Designing a nanobody against a Pseudoalteromonas DUF3019 protein

The target is a DUF3019 domain-containing protein from an unclassified Pseudoalteromonas, possibly just one domain of it.

Target sequence: MTKIMKIKKINNKNIITSLIAMVILFSTKLYAEPNEAILTLEVDPEQCVSIVQGDDCYVDVKISWLSKKSHDYCLFTSQQSKPLQCWNNLAQGQLTKEFVSNENITFYLKRNPSKKIVAEEVLEMAWVYKNNGRSHASWRMF

Its site combines strand residues, including T106, Y108, K110 and E120, with loop residues, including S78 to S81, E103 and I117. The binder is a nanobody, and both chains are numbered sequentially, without an antibody numbering scheme.

Starting binder: EVQLVESGGGVVQPGGSLRLSCVASRITVDDSVMAWYRQTPGNQRDWLATIIIDDHIIYADSVKGRFTVSRDNAKNTVYLQMNSLRPEDTALYYCRDKDNKYWGQGTLVTVSS

This is the structural model for those sequences.
Amino acid sequence: MTKIMKIKKINNKNIITSLIAMVILFSTKLYAEPNEAILTLEVDPEQCVSIVQGDDCYVDVKISWLSKKSHDYCLFTSQQSKPLQCWNNLAQGQLTKEFVSNENITFYLKRNPSKKIVAEEVLEMAWVYKNNGRSHASWRMF
Amino acid sequence: EVQLVESGGGVVQPGGSLRLSCVASRITVDDSVMAWYRQTPGNQRDWLATIIIDDHIIYADSVKGRFTVSRDNAKNTVYLQMNSLRPEDTALYYCRDKDNKYWGQGTLVTVSS
Repeated sequence: MTKIMKIKKINNKNIITSLIAMVILFSTKLYAEPNEAILTLEVDPEQCVSIVQGDDCYVDVKISWLSKKSHDYCLFTSQQSKPLQCWNNLAQGQLTKEFVSNENITFYLKRNPSKKIVAEEVLEMAWVYKNNGRSHASWRMF
Repeated sequence: EVQLVESGGGVVQPGGSLRLSCVASRITVDDSVMAWYRQTPGNQRDWLATIIIDDHIIYADSVKGRFTVSRDNAKNTVYLQMNSLRPEDTALYYCRDKDNKYWGQGTLVTVSS
């Protein structure tokens, strides 16, 4: 398992600024295996924040992907079986769409015809106040 | 109309195991995004796991490593294997067809000594 990636989440709270982090991410994702053709799958924003836990969160999300070589790709979510969009013989793609959810949405990119999942990213649902009816507010800030 | 029937709930001691079944009618579980949820009284349903086409499975952090989802396409059934059960796993467990937005009626799991 090649991954230096975890570093990455590693204590990088204050260490890595912008451009260097992007270079490291590209490097670690790319020197793996022939089946690791995807350079990036980005979900922007990475979180959707609602006021109260469990409420539907509404967000316009831009999903972008880039690969080393052109292939047929389809983008899927954990919410439905049908793809959101497919691209034929392309090395990059982008989709912007509104999502409404109270649970995390996983996006994953499949390469055709093999149907192999080649990248995966999560839109995280977060909240300011926990929905437990207590006087103590408990919340998750990003 | 889609029907989802959960079964396999019951009473177990902490540390025990149960396997829940969700038998589907009028859909094919192989072609659907299926998920497991649970609900305690007075609370919203909590998502536990989703099985996507081609048997890729996503778990909630709270159950990862203890719960396993699988399916048997010949029986048109999705399973939730629950191991190392804890009292806080006590809940009504639901199966959902996320494509058609149908819920089962639930099966009760009680974990108590």

All structures and binding effects here are computed, not measured. Each design adds mutations to the current lead, initially the starting binder, and is compared with it.

With V33N, I53S and D55G, predicted binding is far worse than the current lead's. In the lead, CDR1 residue V33 rests against target Q80 and S81, while in CDR2, I53 grazes the target and D55 makes no lasting contact. The mutant has no reliable pose, so we cannot assign the loss to one mutation.

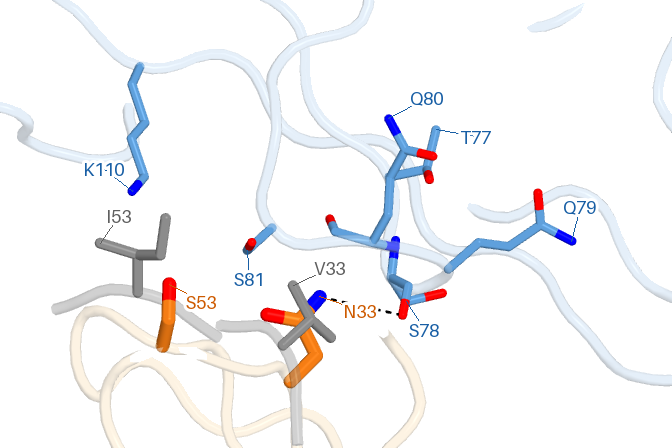
V33N and I53S near target Q80, S81 and K110, with old side chains gray, new ones orange and target residues blue. Each close-up shows one of several predicted models, with close polar atoms joined by dashes; only those that persist from model to model count as bonds in the text.

For D54I with D99S, the prediction is greatly weakened binding. Binder D54 forms a salt bridge with target K110, and D99, in CDR3, lies against target Q80 and S81, hydrogen bonding to the serine's backbone and side chain. Both carboxylates are removed, and no dependable pose emerges.

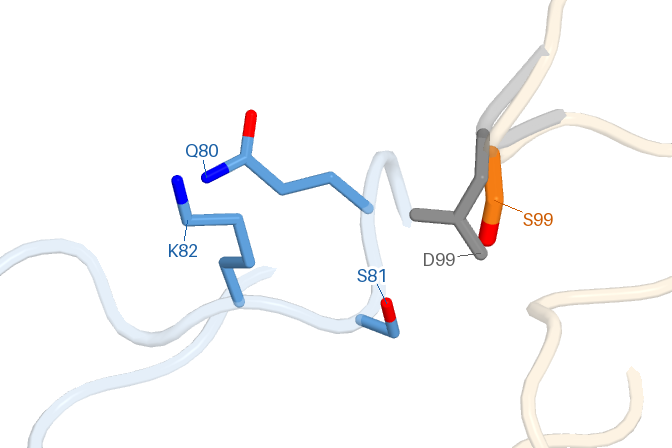
D99S overlaid on the earlier pose, beside target Q80, S81 and K82.

In the presence of D54W and K101G, modeled binding appears enhanced, and this design becomes the lead. W54 trades the salt bridge for packing against target F76, K110 and I117, and binder R96 gains a salt bridge to target E103. CDR3 position 101 has no stable contact before or after. The indole plausibly helps by covering nonpolar surface, though the mutations are not separated here.

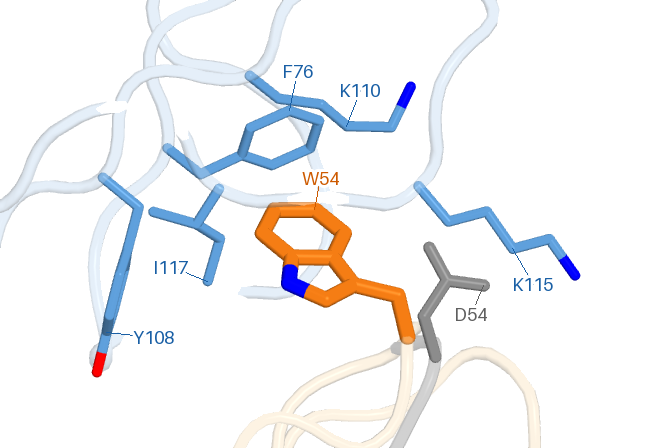
D54W among target F76, K110 and I117.

Given I52N, we expect improved binding, and the mutation is carried forward. In CDR2, I52 packs against target Y108, whereas N52 only brushes Y108 and I117. The contacts do not explain this gain.

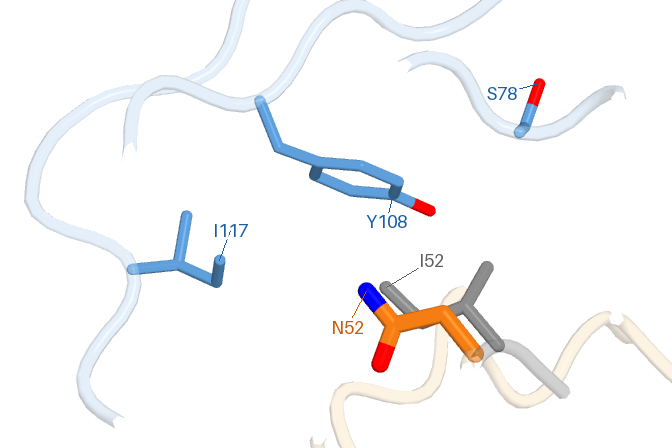
I52N beside target S78, Y108 and I117.

Carrying V33L, H56S and D99S, the binder is predicted to be severely impaired. In the lead, CDR2 residue H56 lies against target Y108 and I117 and hydrogen bonds to E120, while binder V33 and D99 meet the target's Q80–S81 loop. Both regions change together, and the mutant cannot be placed reliably.

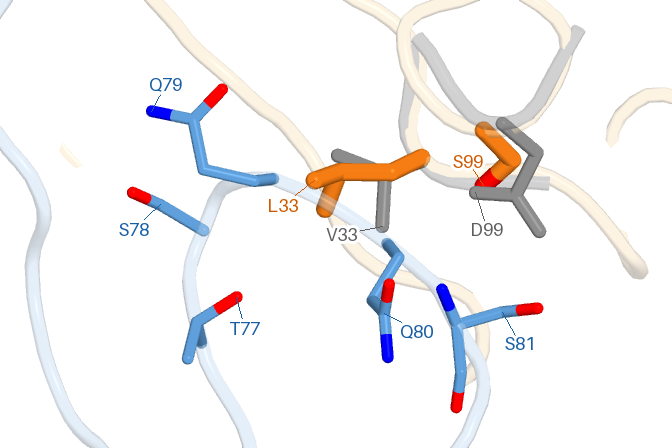
V33L and D99S overlaid on the earlier pose, along target T77 to S81.

Next we model D30E, V33P and W54D, which appear to impair binding greatly. Binder D30, in CDR1, has no persistent contact, but W54 packs against target F76, K110 and K115. Losing that ring may matter, as may proline's backbone constraint at 33. The pose is too uncertain to say.

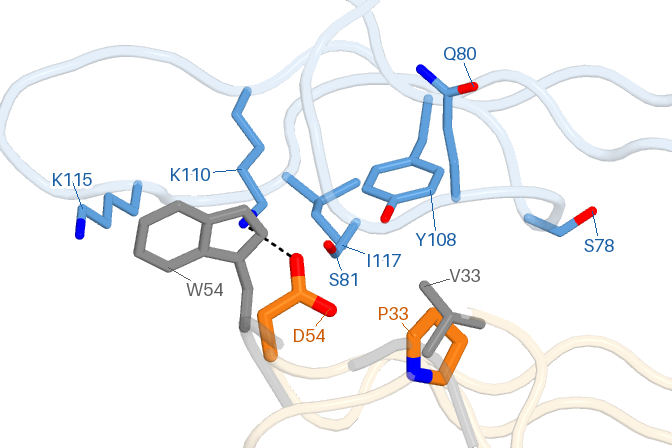
W54D and V33P near target Q80, S81, K110 and K115.

Predicted binding after I58L and D99Y is far below the lead's, with no trustworthy pose. CDR2 residue I58 sits against target T106 and Y108. Leucine keeps its nonpolar character, so the more drastic swap, a bulky ring for the aspartate bonded to target S81, is the likelier cause.

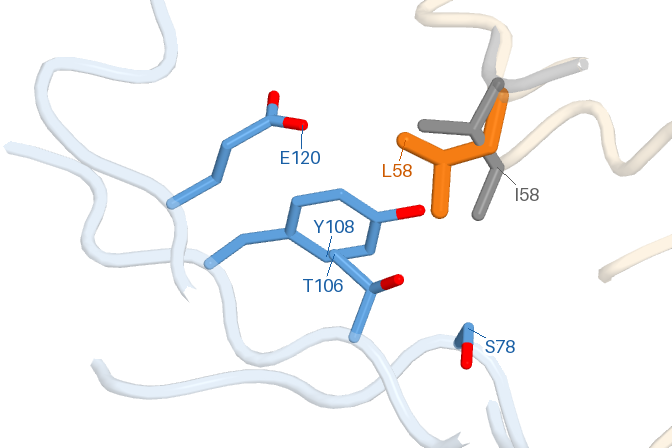
I58L overlaid on the earlier pose, near target T106 and Y108.

For V33N, N52D and D99L, the computed result is much weaker binding, again without a settled pose. Binder N52 only skims target Y108 and I117, but the other mutations alter both residues packed against Q80 and S81. Leucine's side chain cannot make the hydrogen bonds that D99 does.

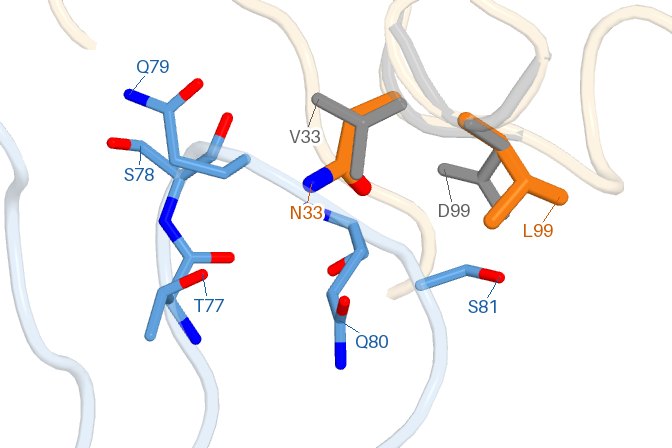
D99L and V33N overlaid on the earlier pose, beside target Q80 and S81.

With V33N and W54D, predicted binding appears sharply diminished. The binder adopts a different pose. N33 leaves the target's Q80–S81 loop to hydrogen bond with the K115 backbone and pack against I117. Binder D54 forms a salt bridge with target K116 but sits near the like-charged E36. These new contacts apparently cannot replace the old arrangement.

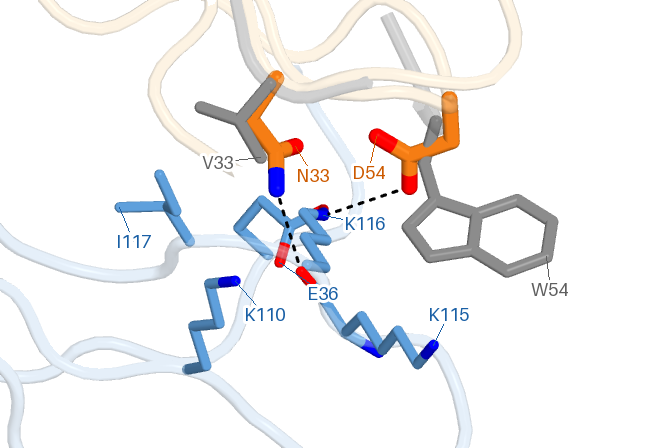
W54D and V33N near target E36, K115, K116 and I117, with the old binder overlaid on the new pose.

Given I53L, I58R and D99E, we expect greatly diminished binding. In the lead, binder I53 rests on target S81, and I58 on T106 and Y108. Glutamate keeps the charge of D99 but is longer, which may spoil its hydrogen bonds to S81. With three mutations and no reliable pose, that remains conjecture.

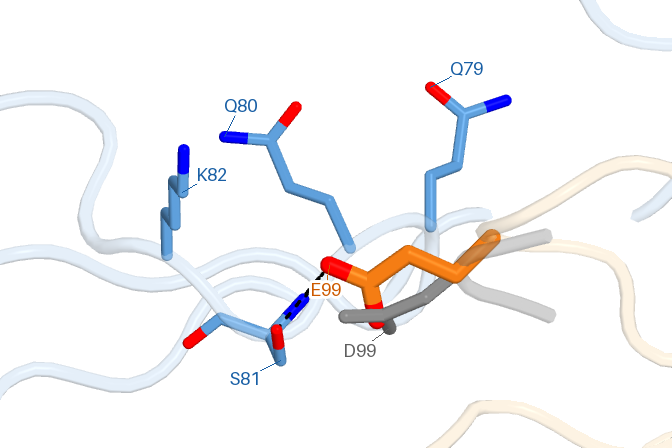
D99E beside target Q79 to K82.

Carrying W54Y and I58D, the binder is predicted to bind less well. Y54 keeps tryptophan's partners, target F76, K110 and K115. D58 packs against and hydrogen bonds to target Y108, but loses T106 and lies close to E120. Repulsion between these carboxylates is a plausible cause, although the smaller ring at 54 may contribute.

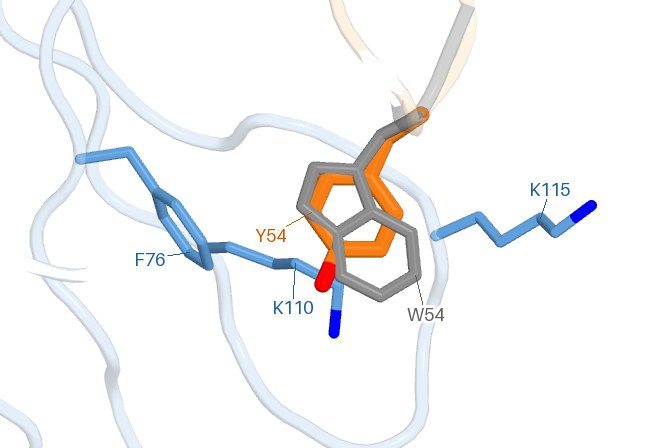
W54Y against target F76, K110 and K115.

We now model D31E, S32H and I58W, which appear to enhance binding and give a new lead. W58 keeps target T106 and Y108, adds S78 and I117, and hydrogen bonds to E120. In CDR1, E31 loses a backbone hydrogen bond to target S81 and, like position 32 before and after, only grazes it. The large ring, with its NH donor, is therefore the likeliest source of the gain, though it is not tested alone.

Neighboring contacts shift too. Binder N52 now hydrogen bonds to target Y108, W54 reaches Y108, and V33 reaches Q79. Binder H56 loses target Y108 and E120, and K98 loses its bond to the S78 backbone.

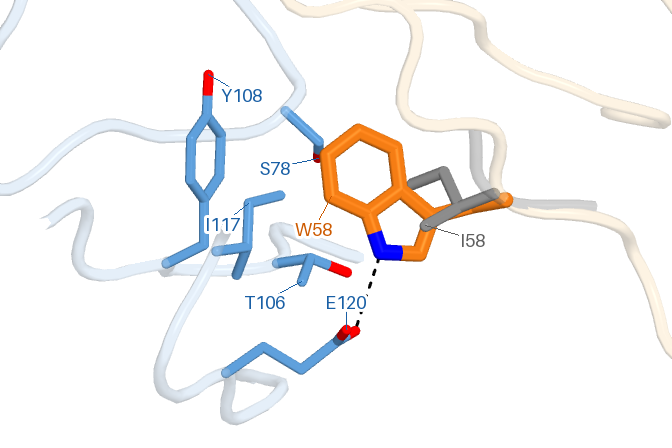
I58W among target S78, T106, Y108, I117 and E120.

Predicted binding after E31N and D99G is far worse than the lead's, and no clear pose is found. Binder E31 hardly meets target S81, whereas glycine removes the entire side chain with which D99 engages the Q80–S81 loop. Position 99 is the stronger suspect.

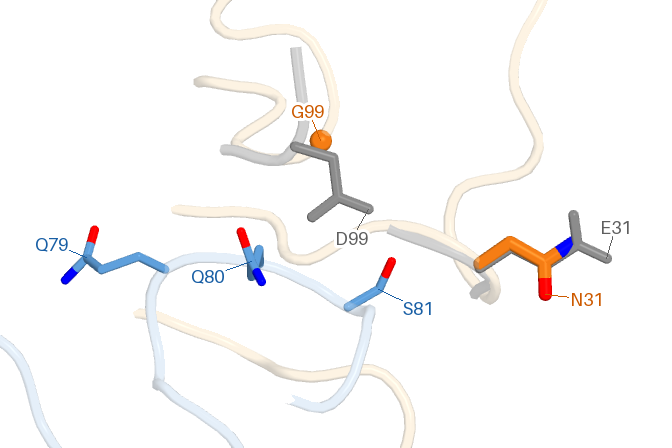
D99G and E31N overlaid on the earlier pose, near target Q79 to S81.

For W54D alone, the prediction is weakened binding. Aspartate restores the salt bridge to target K110 but gives up packing against F76, Y108, K110 and K115. Binder V33 also loses target Q79 and W58 loses I117, while framework Q44 gains target G54. This single mutation suggests that broad packing is worth more here than the charge pair.

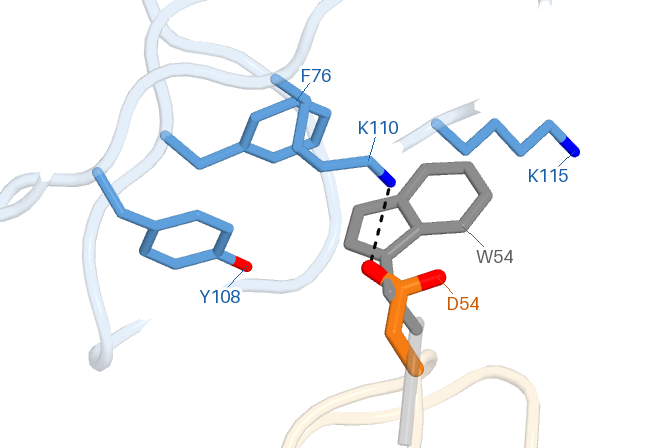
W54D near target F76, Y108, K110 and K115.

In the presence of V33F, W54L and D99T, modeled binding appears greatly diminished. Phenylalanine may crowd target Q79 to S81, leucine offers less surface to F76 and Y108, and threonine lacks the carboxylate that meets S81. Without a dependable pose, we cannot separate these effects.

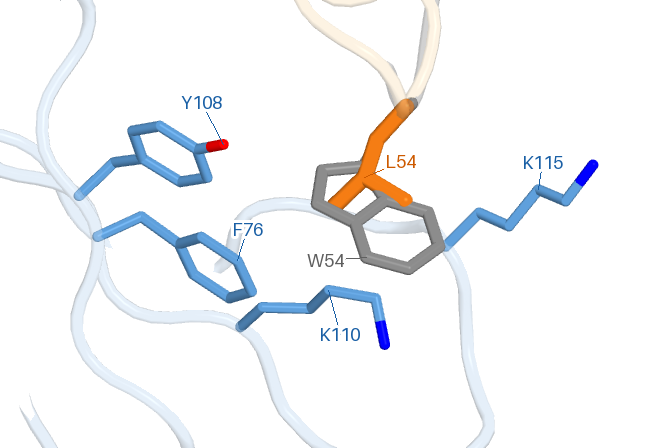
W54L overlaid on the earlier pose, near target F76, Y108, K110 and K115.

Given H56K, we expect essentially unaltered binding, so the lead stays. Lysine keeps histidine's contact with target I117 and adds a salt bridge to E120, while binder W58 loses I117. The changes may offset each other, or the salt bridge may add little.

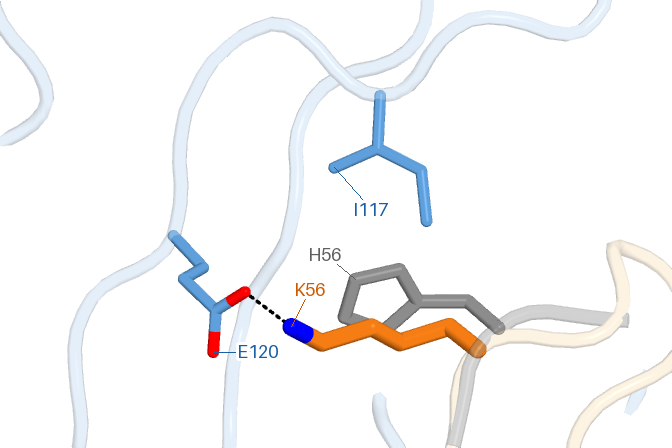
H56K beside target I117 and E120.

The best design overall carries D31E, S32H, I52N, D54W, I58W and K101G. It has a confidently modeled interface and is predicted to bind far better than the starting binder.

Final binder: EVQLVESGGGVVQPGGSLRLSCVASRITVDEHVMAWYRQTPGNQRDWLATINIWDHIWYADSVKGRFTVSRDNAKNTVYLQMNSLRPEDTALYYCRDKDNGYWGQGTLVTVSS

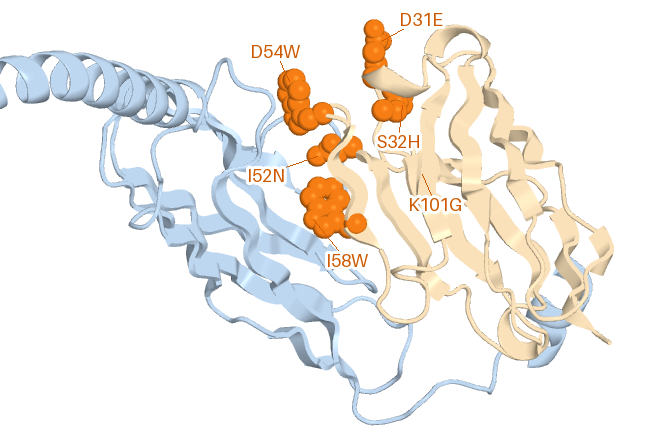
The final complex, with the target pale blue, the binder pale orange and side chains that differ from the start as orange spheres.

The predictions favor large aromatic side chains in CDR2: tryptophan at binder position 54 against target F76, Y108, K110 and K115, and at 58, where it covers T106, Y108 and I117 and hydrogen bonds to E120. They prefer asparagine to isoleucine at 52, beside target Y108, and accept histidine or lysine at 56. Target E103 is met by a hydrogen bond from framework Y37 and salt bridges from CDR3 residues R96 and K98, none of which is varied.

Against target Q79 to S81, the predictions favor keeping the compact V33 and the short, hydrogen-bonding D99. Every design that changes either is predicted to bind far worse, although neither is ever mutated alone. They also argue against trading the ring at 54 for a salt bridge and, less firmly, against an acidic residue at 58, next to target E120.